The surface that the binder covers on this ester cyclase is largely nonpolar: a short stretch of helix, together with loops rich in leucine, proline and glycine. The binder is a nanobody (VHH), and residues are numbered sequentially along each chain rather than by an antibody scheme.

Target sequence: MSTETSRRLVARFYDEVLNGRHLEVIDEIAAPDYLENDPLPGQGDGREGLHDRVSALVSALEPHFTVEDVIAEGDRIVVRWRHRGTHVGTFLGVPATGKAFDIAGIDIYRVAGDRLAEHWHVVDQLAMLAQLGLLPAPEGAAP

Starting nanobody: EVQLVESGGGVVQPGGSLRLSCVASRITFKNNAMAWYRQTPGNQRDWLATILPFGLMAYADSVKGRFTVSRDNAKNTVYLQMNSLRPEDTALYYCRDLKRKYWGQGTLVTVSS

Backbone model:
């Protein structure tokens, strides 16, 4: 597996699928048995689950991802990104707040057969919930 | 298949408290977001609270300060502590594993004088 092929697959996912909303590209770049280790609520198995994940993100968050760093070694790719959006639909069971967010995260992929085959992530969920006004008020924080 | 069993509902006077439990079977839910909803007849289910895998919590404005969600991952259980209950809190209460989109049968809470 070439690192050039891996980096191209990841660029297509962020630029074409996530930012460009071309969800059909998922069928070209993800393995049918795509394995998600950090699913969003309601995400099903396989490549179909990845379709569901992306559709949920697009409809609820109006996402824009900025890729800040890509590290490729062997069959692994690590992507460090910023995710900007607006909470305009139900996400994590939470109705839209209308608030904007800008959070950091890391995606890790395994590549097999020229396709994204497996995924892990770490996302700054505390920052997101804080920016959306969803955290419980700290003691004494209310005006 | 996932089964979620809510319990702890009952009849309580206004101002009272109840603690609801939701036990998951056939899965380990420690990595899942769990949520509580309620429903009155003829209406859609209303979101109340979500608890994320690491214990971060979000609440609807209607219940902030009165309800607290928590989880015990060792027991595959999520809880909803309900304080300062009002007649408008009367509803069928459901928990949900947000990963799998399943609903249980619910547990009835009645707040009446």

All structures and binding changes described here are computed predictions, not experimental observations. Each variant is built on and compared with the template, meaning the best design so far. Substitutions always refer to the binder.

Problem: The starting nanobody has no reliable pose on the target, so Ala33 in CDR1 has no assignable contacts. What does A33D do?

Solution: Predicted affinity is lower, and the template stays. Aspartate puts a negative charge in place of a methyl group, but with the pose still uncertain, no contact explains the loss.

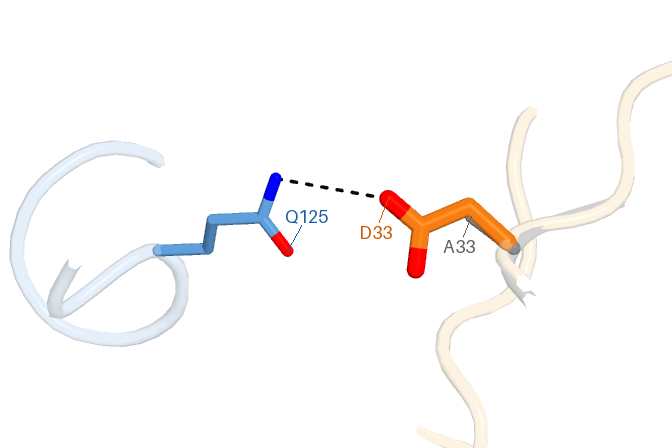
A33D is shown near target Gln125, with the old side chain overlaid in gray, the new one in orange and the target in blue. Each close-up shows one of several predicted models, with close polar atoms joined by dashes; only those that persist from model to model count as bonds in the text.

Problem: What if A33D comes with F54D in CDR2 and with L98V and K99N in CDR3, all at positions without defined partners?

Solution: This variant is predicted to bind worse and is dropped. It is more negative and less hydrophobic, and it too lacks a dependable pose from which to read a cause.

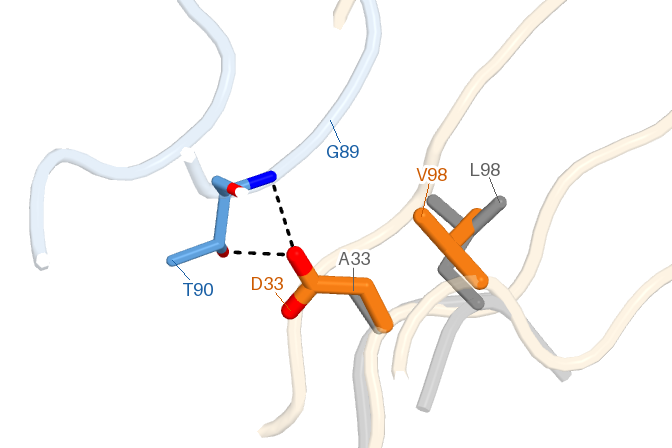
L98V and A33D appear in an overlay with target Gly89 and Thr90.

Problem: Still without known contacts as a guide, how does the combination of L52F and F54D in CDR2 with L98I in CDR3 fare?

Solution: In the prediction it scores below the template. Its placement remains unresolved, and so does the reason.

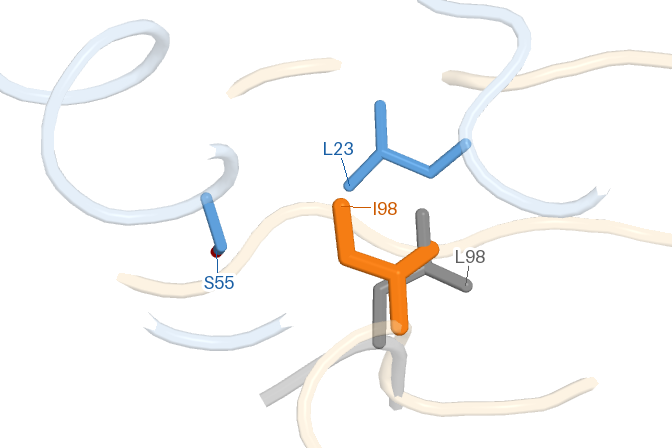
An overlay shows L98I with target Leu23 and Ser55.

Problem: On the same unplaced template, what follows from L52F and G55N in CDR2 together with L98I and K99N in CDR3?

Solution: Predicted affinity is higher, and this variant becomes the template. A defined pose emerges. The binder's Phe52 rests against target Leu92 and Leu129, and its Ile98 against target Pro41 and Leu92. Binder Asn99 grazes target Pro41 and Gly42, while Asn55 has no consistent partner. Covering the nonpolar patch around Leu92 plausibly helps, but no substitution can take sole credit: all except G55N have also appeared in losing variants.

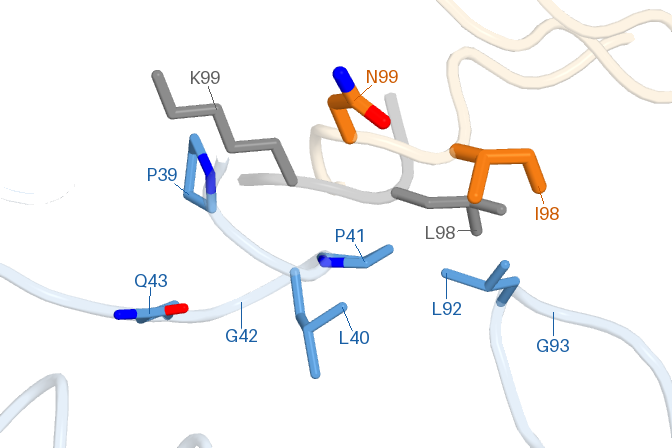
L98I and K99N are shown with the target's Pro39 to Gln43 loop, Leu92 and Gly93.

Problem: In CDR2, Leu56 lies against the target helix at Gln125, Leu126 and Leu129, while Tyr59 contacts target Pro136 and shares a backbone hydrogen bond with target Leu134. Binder Ile98 and Asn99 sit by target Pro41. What do L56R, Y59H, I98F and N99G do together?

Solution: They are predicted to impair binding greatly, and the variant cannot be placed reliably. A charged arginine among leucines is one likely cost, though the bulkier Phe98 or the more flexible Gly99 could also matter.

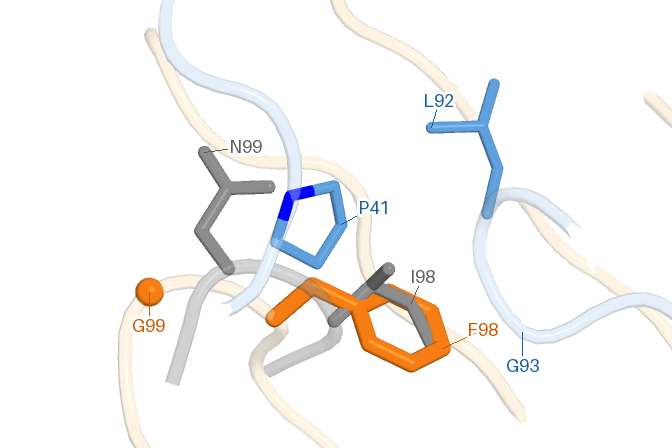
I98F and N99G are laid onto the earlier pose beside target Pro41, Leu92 and Gly93.

Problem: Binder Ala58 sits against target Leu134, and Phe52, Leu56 and Tyr59 hold the contacts just described. How does a variant with F52L, L56M, A58F and Y59V compare?

Solution: It is predicted to bind worse, so the template is kept. Phe58 reaches target Leu92, Leu129 and Leu134, but the pose shifts. Leu52 retains only target Leu92, Met56 merely brushes target Leu129, and Val59 has no stable contact.

Elsewhere, binder Asn31 and Thr50 gain hydrogen bonds to the backbones of target Gly42 and Leu92, and binder Pro53 meets target Pro41. In exchange, binder Trp47, Lys64 and Ile98 lose their respective contacts with target Leu134, Gly133 and Pro41. Perhaps the large ring at position 58 displaces the binder. A side chain can gain neighbors while the whole interface suffers.

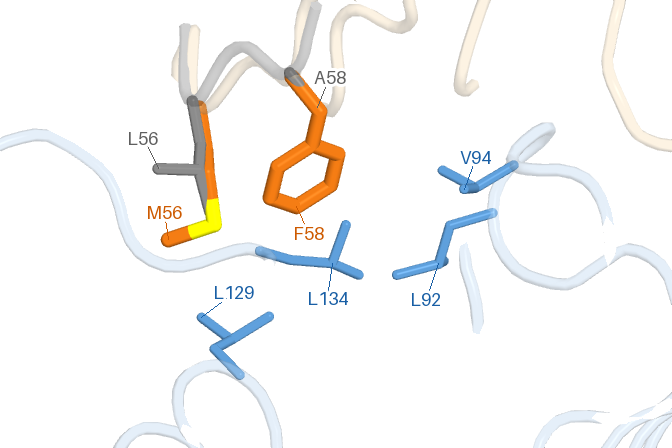
An overlay shows A58F and L56M among target Leu92, Val94, Leu129 and Leu134.

Problem: Neither Pro53 nor Phe54 in CDR2 touches the target consistently. What is the effect of P53K with F54D?

Solution: The pair is computed to be favorable and is carried forward. Lys53 lightly contacts target Asp38, and Asp54 lightly contacts target Gln125. A positive charge near Asp38 may help, as may replacing an unused hydrophobic ring, but the effects cannot be separated.

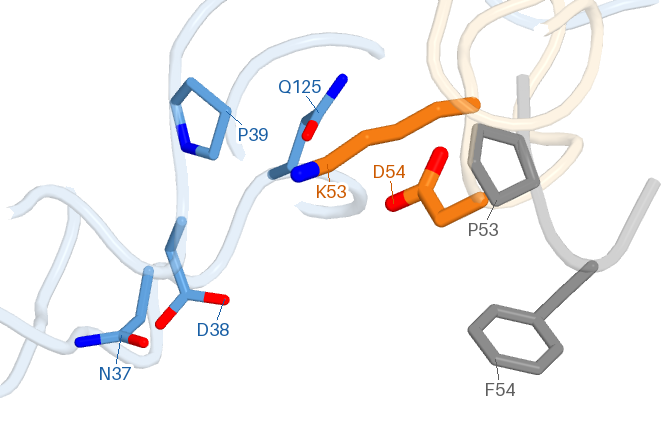
P53K and F54D are shown with target Asn37, Asp38, Pro39 and Gln125.

Problem: Met57 in CDR2 skims target Leu129, Leu134, Leu135 and Pro136. What does M57Y do?

Solution: Predicted affinity is lower, and methionine stays. Tyrosine touches the same residues just as lightly, so the contacts do not explain the difference.

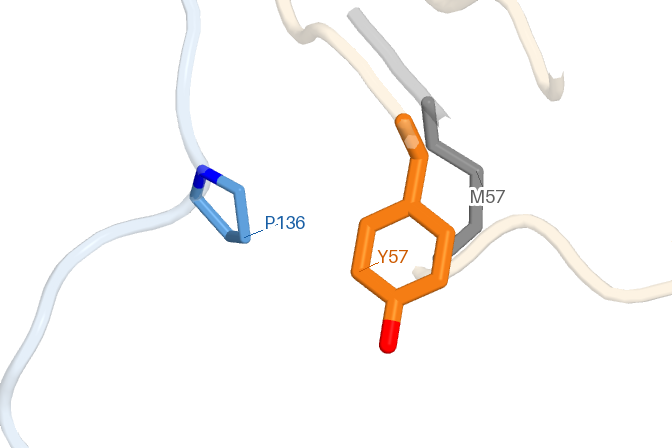
M57Y is shown beside target Pro136.

Problem: In the current template, Thr50 in CDR2 grazes target Val94, and Ala58 makes light contact with target Leu129 and Leu134. How do T50V and A58L fare?

Solution: The variant is predicted to bind far worse and has no trustworthy pose. Valine removes a hydroxyl that could form a hydrogen bond, and leucine needs more room than alanine. Either could outweigh the added hydrophobicity.

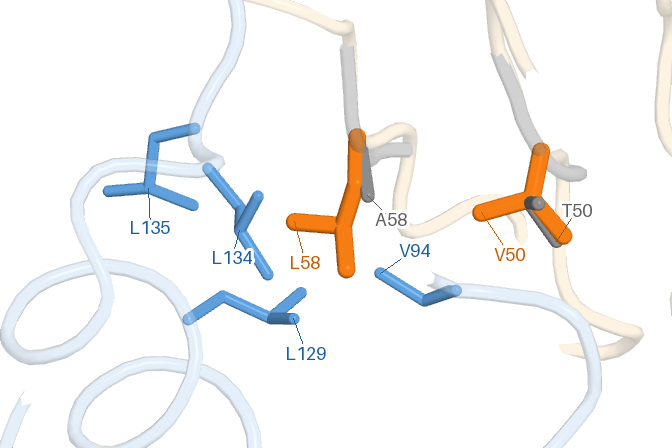
A58L and T50V are laid onto the earlier pose with target Val94, Leu129, Leu134 and Leu135.

Problem: Binder Leu56 still rests on the target helix, and Tyr59 lies along target Leu134 and Pro136. What happens with L56W and Y59R?

Solution: Together they are computed to be strongly unfavorable, and the pose becomes uncertain. Tryptophan may fit the helix surface less well than leucine, although the new charge at position 59 could share responsibility.

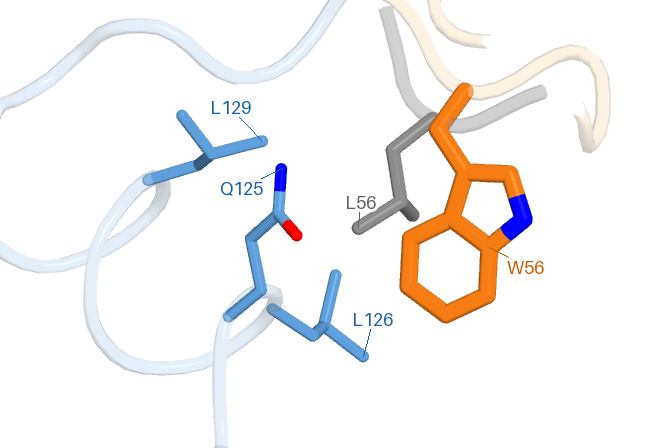
L56W is laid onto the earlier pose against target Gln125, Leu126 and Leu129.

Problem: Binder Ala58 brushes target Leu129 and Leu134, and Asn99 now hydrogen-bonds to the backbone of target Gly42. What do A58S and N99L do?

Solution: Predicted affinity is much lower, with no settled pose. Serine brings a hydroxyl into nonpolar surroundings, while leucine offers no polar side chain to the target's loop backbone. Either mismatch might be responsible.

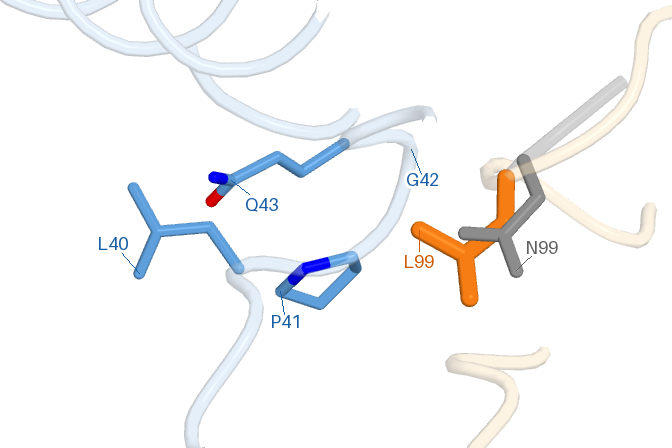
N99L is laid onto the earlier pose beside target Leu40, Pro41, Gly42 and Gln43.

Problem: Lys101 in CDR3 has no regular partner on the target. How does K101N compare with the template?

Solution: It is predicted to improve binding and joins the template. Asn101 has no regular partner either, so any benefit is presumably indirect, perhaps through loop shape or overall charge.

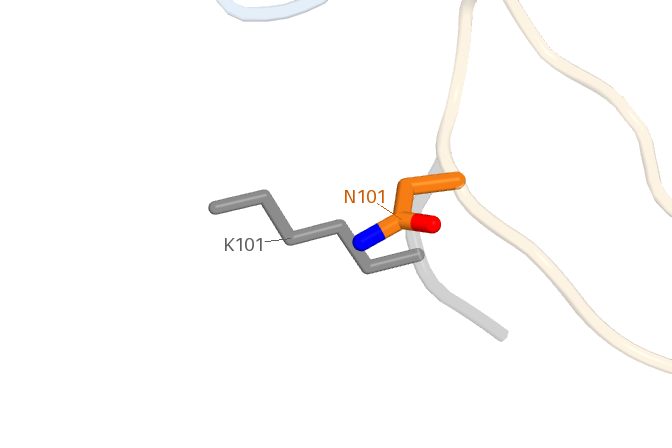
K101N is shown in an overlay, with no target residue near enough to draw.

Problem: Binder Leu56 contacts the target helix, Ala58 contacts target Leu134, and Ile98 contacts target Pro41 and Leu92. What is the result of L56F, A58V and I98F?

Solution: In the prediction the variant scores far below the template, and its position on the target is undefined. Each substitution enlarges a side chain that is already in contact, so crowding is a reasonable inference.

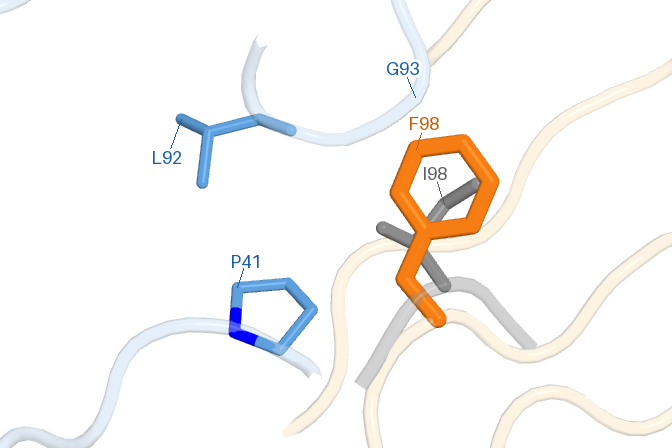
I98F is laid onto the earlier pose near target Pro41, Leu92 and Gly93.

Problem: Binder Phe52 now touches target Leu92, Gln125 and Leu129. Tyr59 remains by target Leu134 and Pro136, and Ile98 by target Pro41 and Leu92. What do F52L, Y59V and I98V do?

Solution: The variant is predicted to bind better and becomes the template. Leu52 keeps target Leu92 and Gln125, and Val98 adds target Gly93 to its position's earlier partners. Val59 preserves both the Pro136 contact and the backbone bond to Leu134, so neither requires a ring. Elsewhere, binder Thr50 gains a hydrogen bond to the backbone of target Leu92, while binder Met57 and Asn99 settle against target Pro136 and Pro41, respectively.

Smaller side chains may let the surfaces sit closer. F52L and Y59V also appear in the losing variant with L56M and A58F, which casts suspicion on that latter pair, although the templates differ.

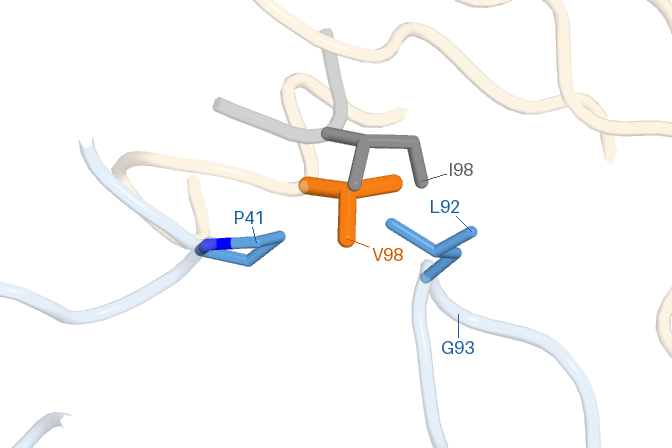
I98V is shown with target Pro41, Leu92 and Gly93.

Problem: Binder Leu52 spans target Leu92 and Gln125. What does L52V do alone?

Solution: Predicted affinity is far lower, so leucine stays. Val52 still touches Leu92 but loses Gln125. Valine is one carbon shorter and branches next to the backbone, so it probably lacks the reach to link loop and helix.

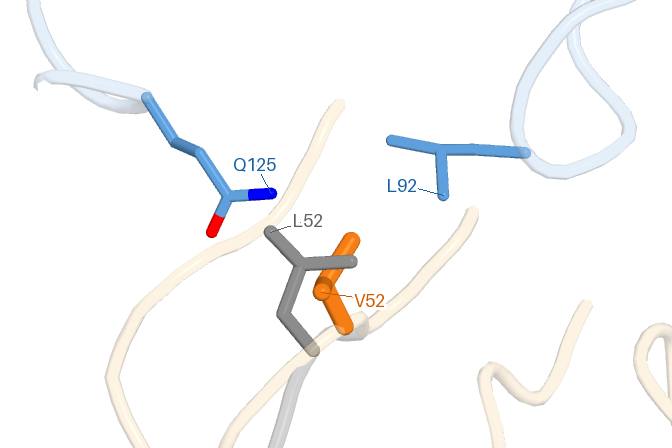
L52V is shown with target Leu92 and Gln125.

Problem: Binder Ala58 nestles against target Leu129 and Leu134, while Asn99 touches target Pro41 and pairs its backbone with that of target Gly42. How do A58W and N99M fare?

Solution: They are predicted to impair binding severely and are not kept. In a shifted pose, Trp58 contacts target Val94 and Leu134 and hydrogen-bonds to the latter's backbone. Met99 lies on target Pro41 and Gly42 without the backbone bond, and binder Asn31 now makes one to Gly42.

Binder Thr50 moves its hydrogen bond from target Leu92 to Gly93. In the framework, Tyr37 loses its bond to target Gly93, and Trp47 leaves target Leu134. As with A58F, a large ring at position 58 may be pushing the binder out of register.

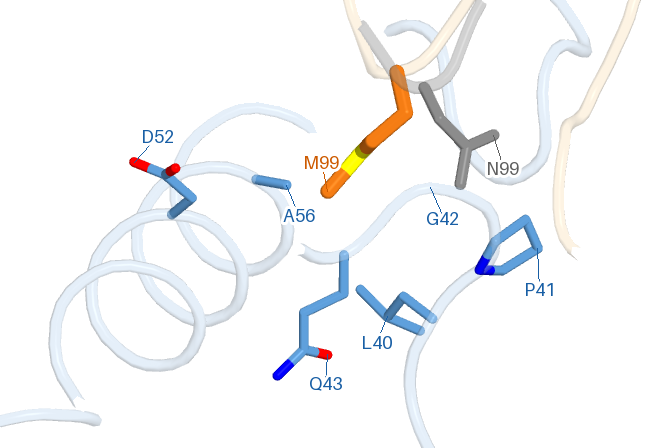
An overlay shows N99M with target Leu40 to Gln43, Asp52 and Ala56.

The best design overall is the template formed by F52L, Y59V and I98V. Relative to the start it carries P53K, F54D, G55N, Y59V, L98V, K99N and K101N, with position 52 back at leucine. It is predicted to bind far better than the starting nanobody, through a confidently modelled interface.

Final sequence: EVQLVESGGGVVQPGGSLRLSCVASRITFKNNAMAWYRQTPGNQRDWLATILKDNLMAVADSVKGRFTVSRDNAKNTVYLQMNSLRPEDTALYYCRDVNRNYWGQGTLVTVSS

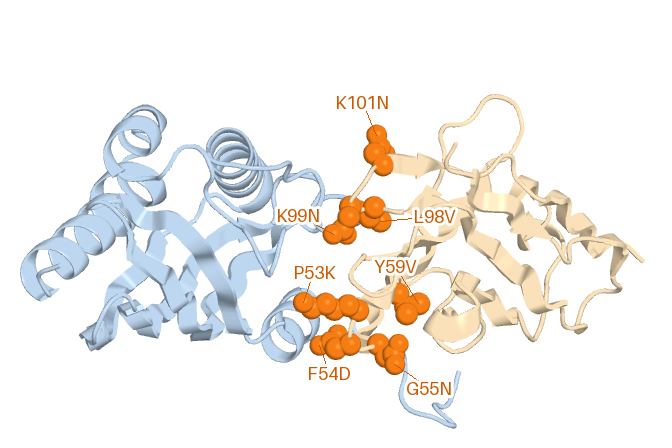
The whole final complex shows the target in pale blue and the binder in pale orange, with side chains that differ from the start as orange spheres.

On this target, the predictions favor modestly sized nonpolar side chains in CDR2 and CDR3. Binder position 52 needs enough reach to span target Leu92 and the helix, which leucine or phenylalanine supplies and valine does not. Leu56 suits the helix, Met57 suits target Pro136, and Ala58 fits against target Leu129 and Leu134. Valine suffices at positions 59 and 98, and framework Trp47 covers target Val94, Pro95 and Leu134.

The favored polar contacts mostly address the target's backbone: binder Tyr37 bonds to Gly93, Thr50 to Leu92, Val59 to Leu134, Lys64 to Gly133 and Leu135, and Asn99 to Gly42. Binder Lys53 adds a salt bridge to target Asp38 in the final model.

The clearest substitutions to avoid are L52V and M57Y, each computed to be unfavorable alone. Every variant that replaces Leu56, Ala58 or Asn99, or puts phenylalanine at position 98, is also predicted to bind worse, though always alongside other substitutions. Overall, the predictions favor a close fit that preserves the backbone hydrogen bonds over added hydrophobic bulk.